# Pairing with an exposed strand on ribosomal protein uL22

A polar protein surface is difficult to recognize, because any hydrogen bond a binder offers replaces one already made with water. This site, on the large ribosomal subunit protein uL22 from Alphaproteobacteria, presented an exposed β-strand beside a helix rich in polar and charged side chains. All structures and binding effects described here came from calculation rather than experiment.

Target sequence: MKKSSIKTASAKISALRISPIKLNLVAGMIRGKKANAALVDLEFSKKRIAIDVRKCLLSAVANAENNLGMDIDRLHVARVEVGKSFVMKRFSARARGRSARIEKFFSNITIHLQEI

Starting minibinder, 65 residues: EDLFYYIDAGNIFVPKNKNIKVYIPGKVKGAKITKLSDNEYVVEAIFEDDDELKLLTIYFSIEDQ

Predicted complex (target, then binder):
């Protein structure tokens, strides 16, 4: 029996300046939805990070359509992975030689698409 | 193997290998394609959006091709 063909299309944006918990809330908005519906939901979301998530989804959709020949109307968001990328500790010099510790939480999001 | 990138208008980026077409949601600052195996590719791109630099990683796999 021949091995079945598997097409996997995904896009990941790394180093997003948001906590993983907050990013995962937005990721939950799109899990399991059709790609077109997810794009609309992200477009109308009031959360700033939804703009970045929508851009990631657009990249995944474009990848699926252009490189794997998938039909955009049949795409759905099969899996959304949210992970902690890193925490950047950054010191900013202030007046009089004081420094302030700045922690920047960076997260990544990976969107996986499948054709229904 | 090094792939030189061709930049199309707007947000569509077509690398030197015309079988691959990548949407990058911002101004491209740099990009490369890495072939991981016979049918696995990773595109890594740095792009500018909203005055911030961001990293896009696109992965795709074409099994049995």
């Amino acid at each position: 029996m021949k091995k079945s063909s598997i097409k996997t299309a995904s896009a990941k944006i790394s180093a997003l300046r948001i906590s993983p918990i907050k990013l995962n809330l937005v990721a939950g908005m799109i899990r399991g939805k059709k790609a077109n519906a997810a794009l609309v939901d992200l477009e109308f979301s009031k959360k700033r990070i939804a703009i970045d998530v929508r851009k990631c989804l657009l990249s995944a959709v474009a990848n699926a359509e252009n490189n794997l020949g998938m039909d955009i109307d049949r795409l759905h968001v099969a899996r959304v992975e949210v992970g902690k990328s890193f925490v950047m500790k950054r010191f900013s010099a202030r007046a009089r030689g004081r420094s302030a510790r700045i922690e920047k939480f960076f997260s990544n999001i990976t969107i996986h698409l499948q054709e229904i | 193997e090094d792939l030189f990138y061709y930049i199309d208008a707007g947000n569509i980026f077509v690398p030197k290998n015309k079988n691959i077409k990548v949407y990058i949601p911002g101004k491209v600052k740099g990009a490369k394609i890495t072939k991981l195996s016979d049918n696995e590719y990773v595109v890594e791109a740095i792009f500018e959006d909203d005055d911030e630099l961001k990293l896009l990683t696109i992965y795709f796999s074409i099994e049995d091709q």

The binder's last strand paired with the target's strand, with residues 55, 57, 59 and 61 hydrogen-bonding through their backbones to target Ser14, Lys12, Ser10 and Thr8. The intervening side chains, Leu56, Ile58 and Phe60, met the target helix, as did binder Lys21 and Tyr23. Binder Asp49, Asp50 and Lys54 formed salt bridges with target Lys55, Arg48 and Asp52, respectively.

Each round edited the binder and compared the result with the parent sequence, the best design up to that point.

## Round 1: Phe47→Ala, Leu55→Met

With Phe47→Ala and Leu55→Met, computed binding went down, and the edits were dropped. Phe47 had grazed target Ile13, while Leu55 had both bonded to and rested against target Ser14. The variant could not be placed reliably, leaving the cause uncertain.

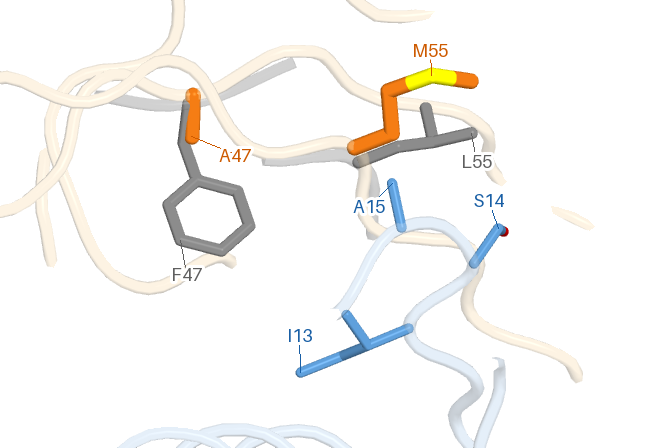
Leu55→Met and Phe47→Ala near target Ile13, Ser14 and Ala15, with old side chains gray, new ones orange and target residues blue. The close-ups each come from a single predicted structure, whose polar contacts are dashed; only those that persist from model to model count as bonds in the text.

## Round 2: Phe60→Met, Ser61→Ala, Glu63→Ser, Asp64→Glu

Together, Phe60→Met, Ser61→Ala, Glu63→Ser and Asp64→Glu left computed binding about level, so the parent sequence stayed. Met60 kept contact with target Asn63 and Asn67 but lost Leu68, and Ser63 only brushed target Ile6, where glutamate had packed. Ala61 retained the backbone bond to target Thr8, which needs no particular side chain. Glu64 made no lasting contact.

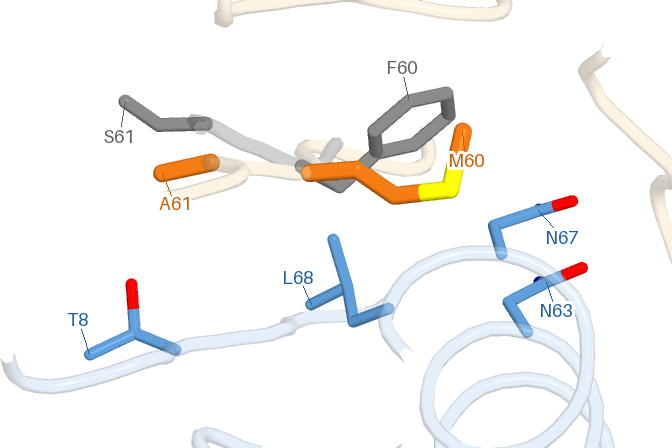
Phe60→Met and Ser61→Ala with target Thr8, Asn63, Asn67 and Leu68.

## Round 3: Leu56→Ile, Ile62→Phe

Leu56→Ile with Ile62→Phe made no real difference to the prediction and was not kept. Residue 56 exchanged target Ser59 for Ile13, and Phe62 lay against target Leu68 as isoleucine had. The larger ring found no new partner.

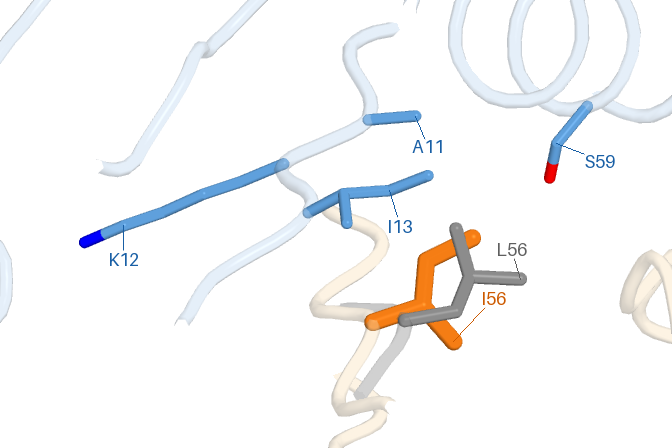
Leu56→Ile with target Ala11, Lys12, Ile13 and Ser59.

## Round 4: Leu55→Ala

After Leu55→Ala, the design was about as likely to bind, by the model, and the parent sequence stood. Alanine gave up the packing against target Ser14 but preserved the backbone bond, suggesting that leucine's side chain had contributed little.

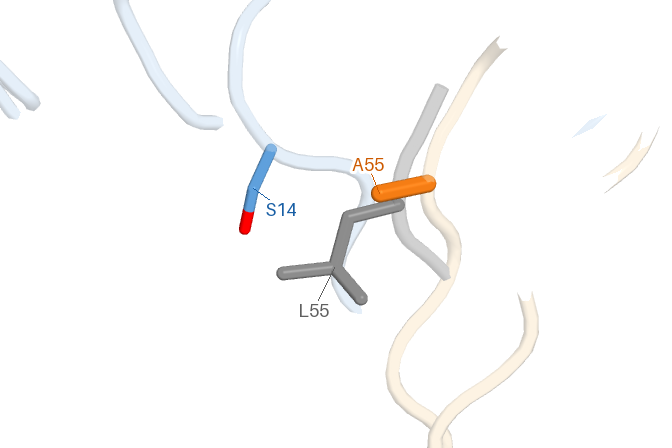
Leu55→Ala beside target Ser14.

## Round 5: Leu55→Ile

Leu55→Ile came out ahead in the prediction and entered the parent sequence. Like alanine, isoleucine kept only the backbone bond to target Ser14, so the contacts did not explain the gain. Its β-branched side chain generally suits strands and may have steadied this one.

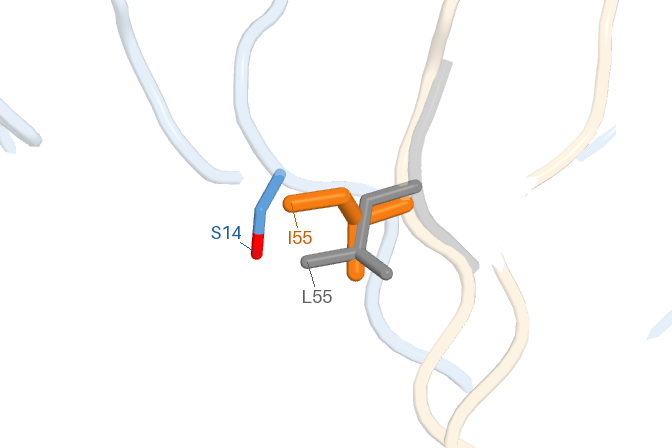
Leu55→Ile beside target Ser14.

## Round 6: Lys21→Ser, Ile55→Val

The calculation disfavored Lys21→Ser with Ile55→Val, and neither was retained. Ser21 kept a backbone hydrogen bond to target Asn67 but lost the long lysine chain's contact with Asn66. Val55 remained bonded to target Ser14 and added packing there. The lost helix contact was a plausible cause, although neither edit was tested alone.

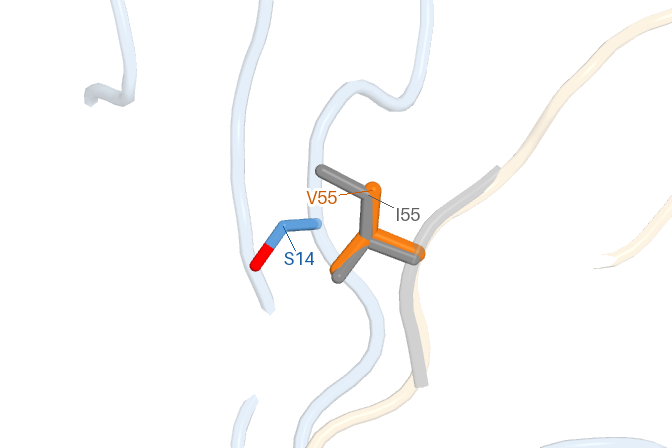
Ile55→Val beside target Ser14.

## Round 7: Asn19→Gln, Tyr23→Lys, Leu56→Val, Glu63→Phe

Combining Asn19→Gln, Tyr23→Lys, Leu56→Val and Glu63→Phe sent computed binding sharply down, and the set was discarded. No dependable complex emerged. Tyr23 had covered target Leu58 and Ser59, with Leu56 also against Ser59, whereas residues 19 and 63 had been peripheral. Replacing a ring with a charge and shortening the leucine may have undermined this patch.

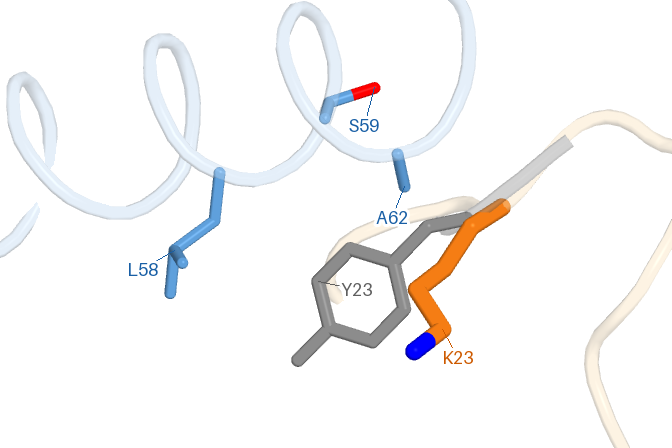
Tyr23→Lys with target Leu58, Ser59 and Ala62.

## Round 8: Ile20→Leu

Ile20→Leu left the prediction essentially unchanged and was set aside. Leucine settled against target Asn67, which isoleucine had only skimmed, but binder Asp49 lost its packing against target Lys55.

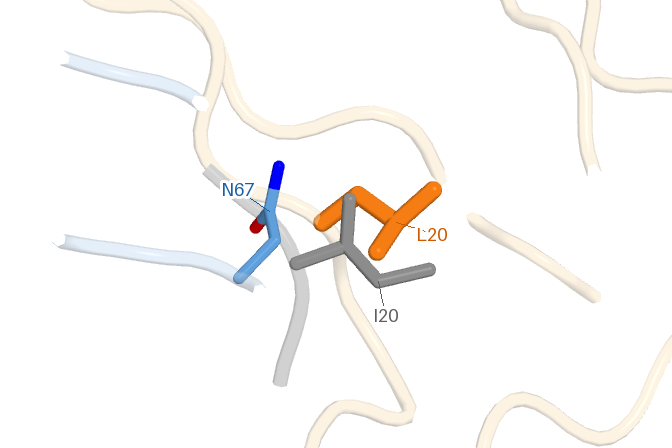
Ile20→Leu beside target Asn67.

## Round 9: Asp49→Asn, Asp50→Glu, Tyr59→Arg, Glu63→Asp

The variant carrying Asp49→Asn, Asp50→Glu, Tyr59→Arg and Glu63→Asp was far less likely to bind, by the model, and went no further. Its position on the target was unresolved. The edits removed the charge paired with target Lys55, lengthened the partner of target Arg48 and put arginine opposite a lysine-rich strand. Any of these could have mattered.

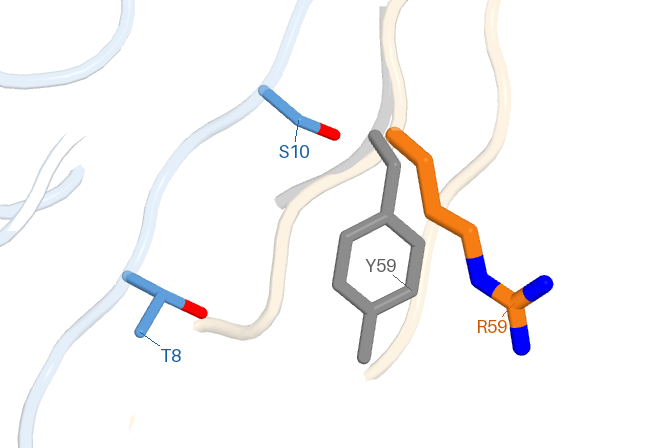
Tyr59→Arg with target Thr8 and Ser10.

## Round 10: Phe60→Met

Phe60→Met, this time alone, was favored by the calculation and carried forward. Phenylalanine had touched target Asn63, Asn67 and Leu68, while methionine kept only Asn67. Elsewhere, binder Phe47 gained packing with target Ile13, and binder Tyr59 lost its backbone bond to target Ser10. A flexible chain may have fitted between strand and helix more easily than a rigid ring, although it had brought no net gain among the edits of round 2.

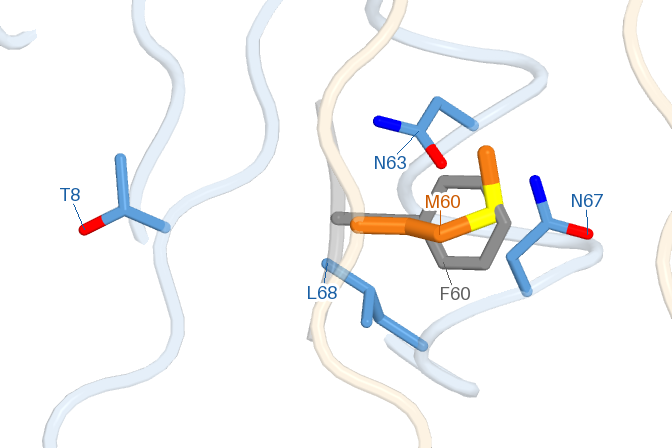
Phe60→Met with target Thr8, Asn63, Asn67 and Leu68.

## Round 11: Ile55→Leu, Met60→Phe, Asp64→Glu

Ile55→Leu, Met60→Phe and Asp64→Glu put the design far behind in the prediction, and it was rejected. Leu55 and Phe60 recovered their old contacts, and Glu64 found no steady partner. However, binder Phe47 left target Ile13, and binder Asp50 lost its salt bridge to target Arg48. The result agreed with rounds 5 and 10: more local contact need not improve computed binding.

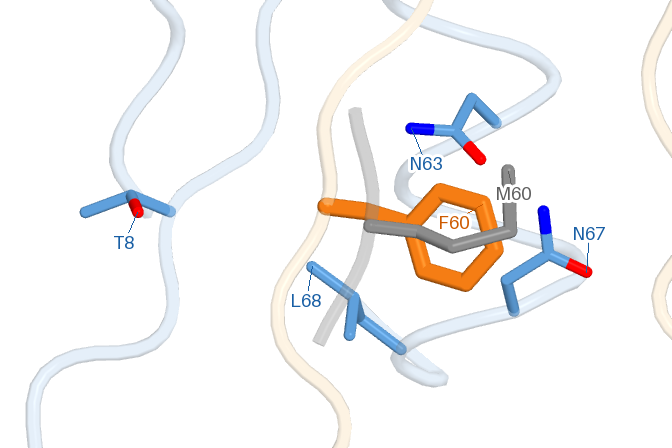
Met60→Phe with target Thr8, Asn63, Asn67 and Leu68.

## Round 12: Asp50→Ser, Ile58→Val

With Asp50→Ser and Ile58→Val, the design was expected to be a much weaker binder, and the parent sequence remained. Neutral serine lost the salt bridge to target Arg48. Valine, a carbon shorter, only brushed target Ala11, Ser59 and Asn63, where isoleucine had nestled. The binder shifted, perhaps because both anchors had loosened together.

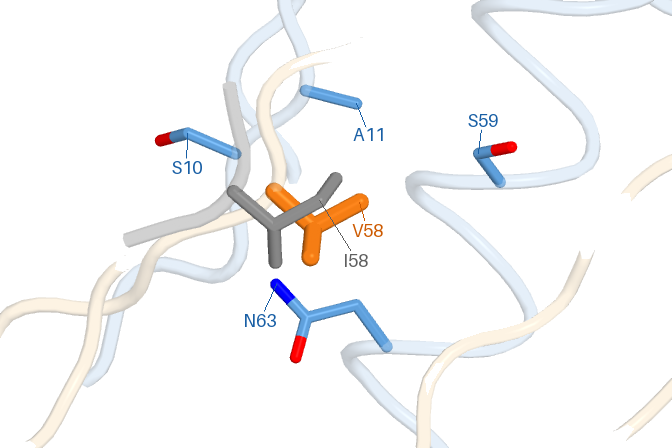
Ile58→Val with target Ser10, Ala11, Ser59 and Asn63.

## Round 13: Val42→Glu

Computed binding fell with Val42→Glu, which was abandoned. Neither residue engaged the target, yet binder Tyr23, Phe47 and Asp50 lost contacts with target Ser59, Ile13 and Arg48, respectively. Replacing a strand-favoring hydrophobic residue with a charge may have disturbed the binder's own fold.

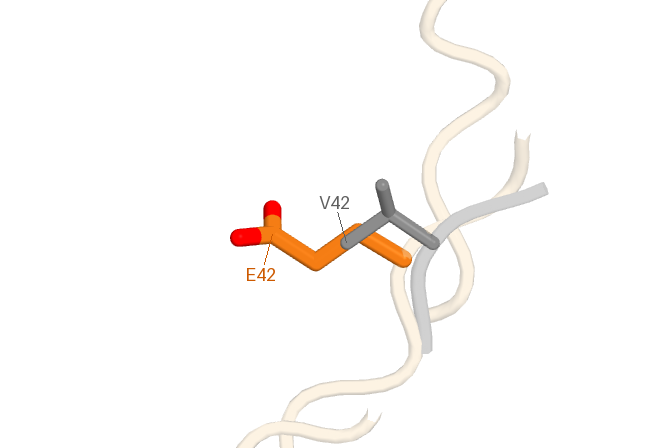
Val42→Glu, with no target residue near enough to draw.

## Round 14: Ile55→Val, Thr57→Met

Ile55→Val with Thr57→Met was strongly disfavored by the calculation and was not adopted. The original residues had paired with target Ser14 and Lys12, but the variant yielded no trustworthy arrangement. Losing β-branched threonine may have weakened the strand, although Val55 had also accompanied a decline in round 6.

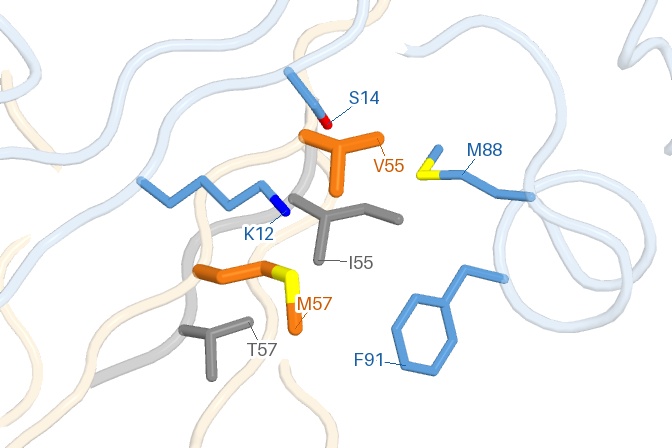
Ile55→Val and Thr57→Met with target Lys12, Ser14, Met88 and Phe91.

## Round 15: Ser61→Lys, Ile62→Glu, Asp64→Glu

Ser61→Lys, Ile62→Glu and Asp64→Glu raised computed binding, giving a new parent sequence. Residues 61 and 62 had by now only skimmed the end of the target helix. Lys61 restored the backbone bond to target Thr8, while Glu62 hydrogen-bonded to target Ser5 and lay against Lys7. Glu64 lightly touched target Ser4 and Ser5, and binder Tyr59 paired with target Ser10 again. This polar set apparently suited the target's serine- and lysine-rich segment.

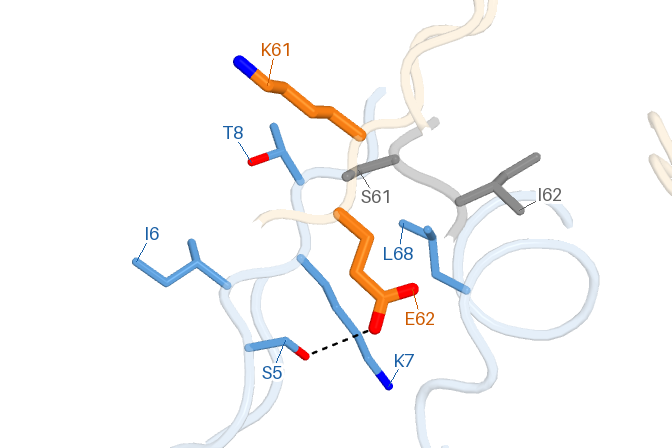
Ile62→Glu and Ser61→Lys with target Ser5, Ile6, Lys7, Thr8 and Leu68, the old binder overlaid on the new pose.

## Round 16: Ile20→Gly, Lys61→Ser, Glu62→Ile

Ile20→Gly, Lys61→Ser and Glu62→Ile came out far behind in the prediction and were discarded. The backbone bonds to target Thr8 and Ser10 disappeared, as did residue 62's contacts with target Ser5 and Lys7. This supported a role for the Lys61 and Glu62 pair. Gly20 still grazed target Asn67, but glycine could also have destabilized its own strand.

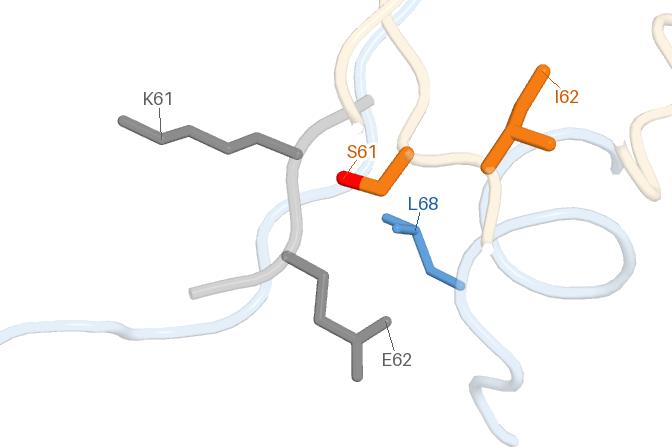
Glu62→Ile and Lys61→Ser with target Leu68, the old binder overlaid on the new pose.

## Round 17: Ala9→Gly, Asn11→Tyr, Phe13→Tyr, Ile20→Leu

The design with Ala9→Gly, Asn11→Tyr, Phe13→Tyr and Ile20→Leu was expected to be a stronger binder and became the parent sequence. Leu20 rested against target Asn67 and Tyr11 brushed target Asn66, while residues 9 and 13 still made no steady contact. Binder Tyr23 gained contacts with target Ala62 and Asn63. Since Leu20 alone had been neutral earlier, no single edit could be credited.

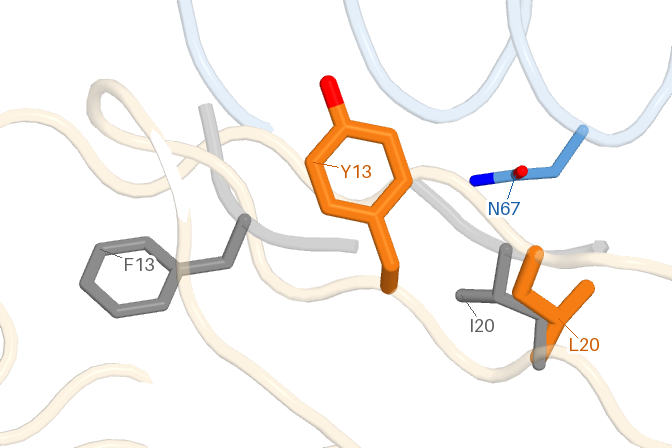
Ile20→Leu and Phe13→Tyr with target Asn67.

## Round 18: Ile24→Val, Ile33→Ala

Computed binding went up with Ile24→Val and Ile33→Ala, and both were kept. Neither isoleucine had engaged the target, and of the replacements only Val24 grazed it, at Ser59. Binder Lys54, Leu56 and Ile58 regained contacts lost in round 17, with target Leu16, Ser59 and Ala11, respectively, while Tyr23 gave up its recent additions. The smaller side chains probably acted indirectly, by adjusting how the binder sat.

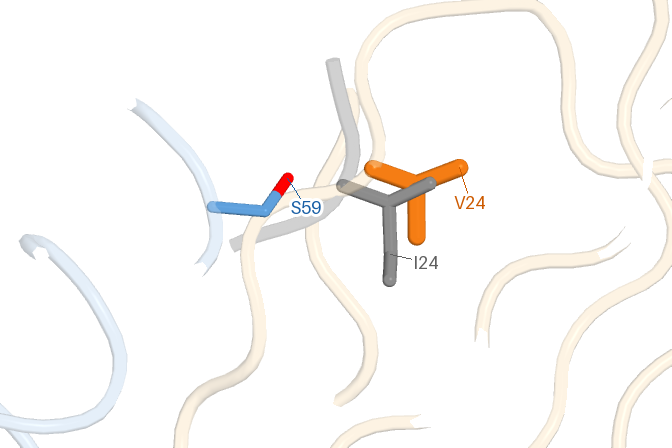
Ile24→Val beside target Ser59.

## What the predictions favored

The design from round 18 was the best overall, far ahead of the start in computed binding and with a confidently predicted interface.

Final sequence: EDLFYYIDGGYIYVPKNKNLKVYVPGKVKGAKATKLSDNEYVVEAIFEDDDELKILTIYMKEEEQ

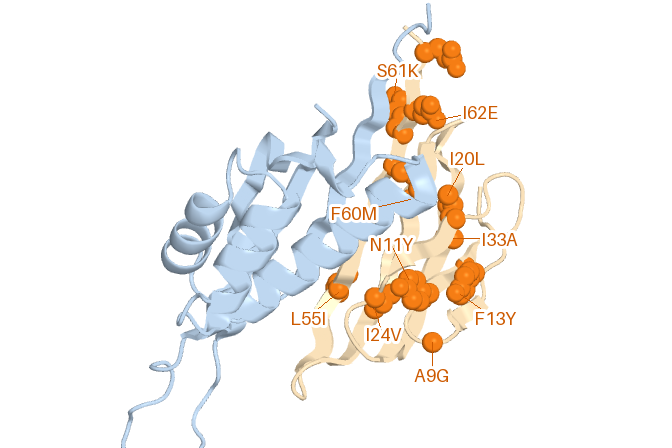
The final complex, with the target pale blue, the binder pale orange and side chains that differ from the start as orange spheres.

The predictions favored a long paired strand, running from binder Ile55 at target Ser14 to binder Gln65 at target Ser4. Along it, they preferred isoleucine at 55, flexible methionine at 60 and the polar combination of Lys61 and Glu62.

The best design also covered the target helix with the hydrophobic or long side chains of binder Leu20, Lys21, Tyr23, Leu56 and Ile58. It matched target Lys55 and Arg48 with acidic residues at binder positions 49 and 50, and target Asp52 with lysine at 54. Support for these features came mostly from combined edits, so their individual worth remained uncertain.

The predictions argued against edit sets that neutralized those acids, shortened Lys21 or Ile58, or replaced Tyr23 or Thr57, and against glutamate at position 42. Above all, they favored side chains that let the strand pairing, helix packing and salt bridges coexist.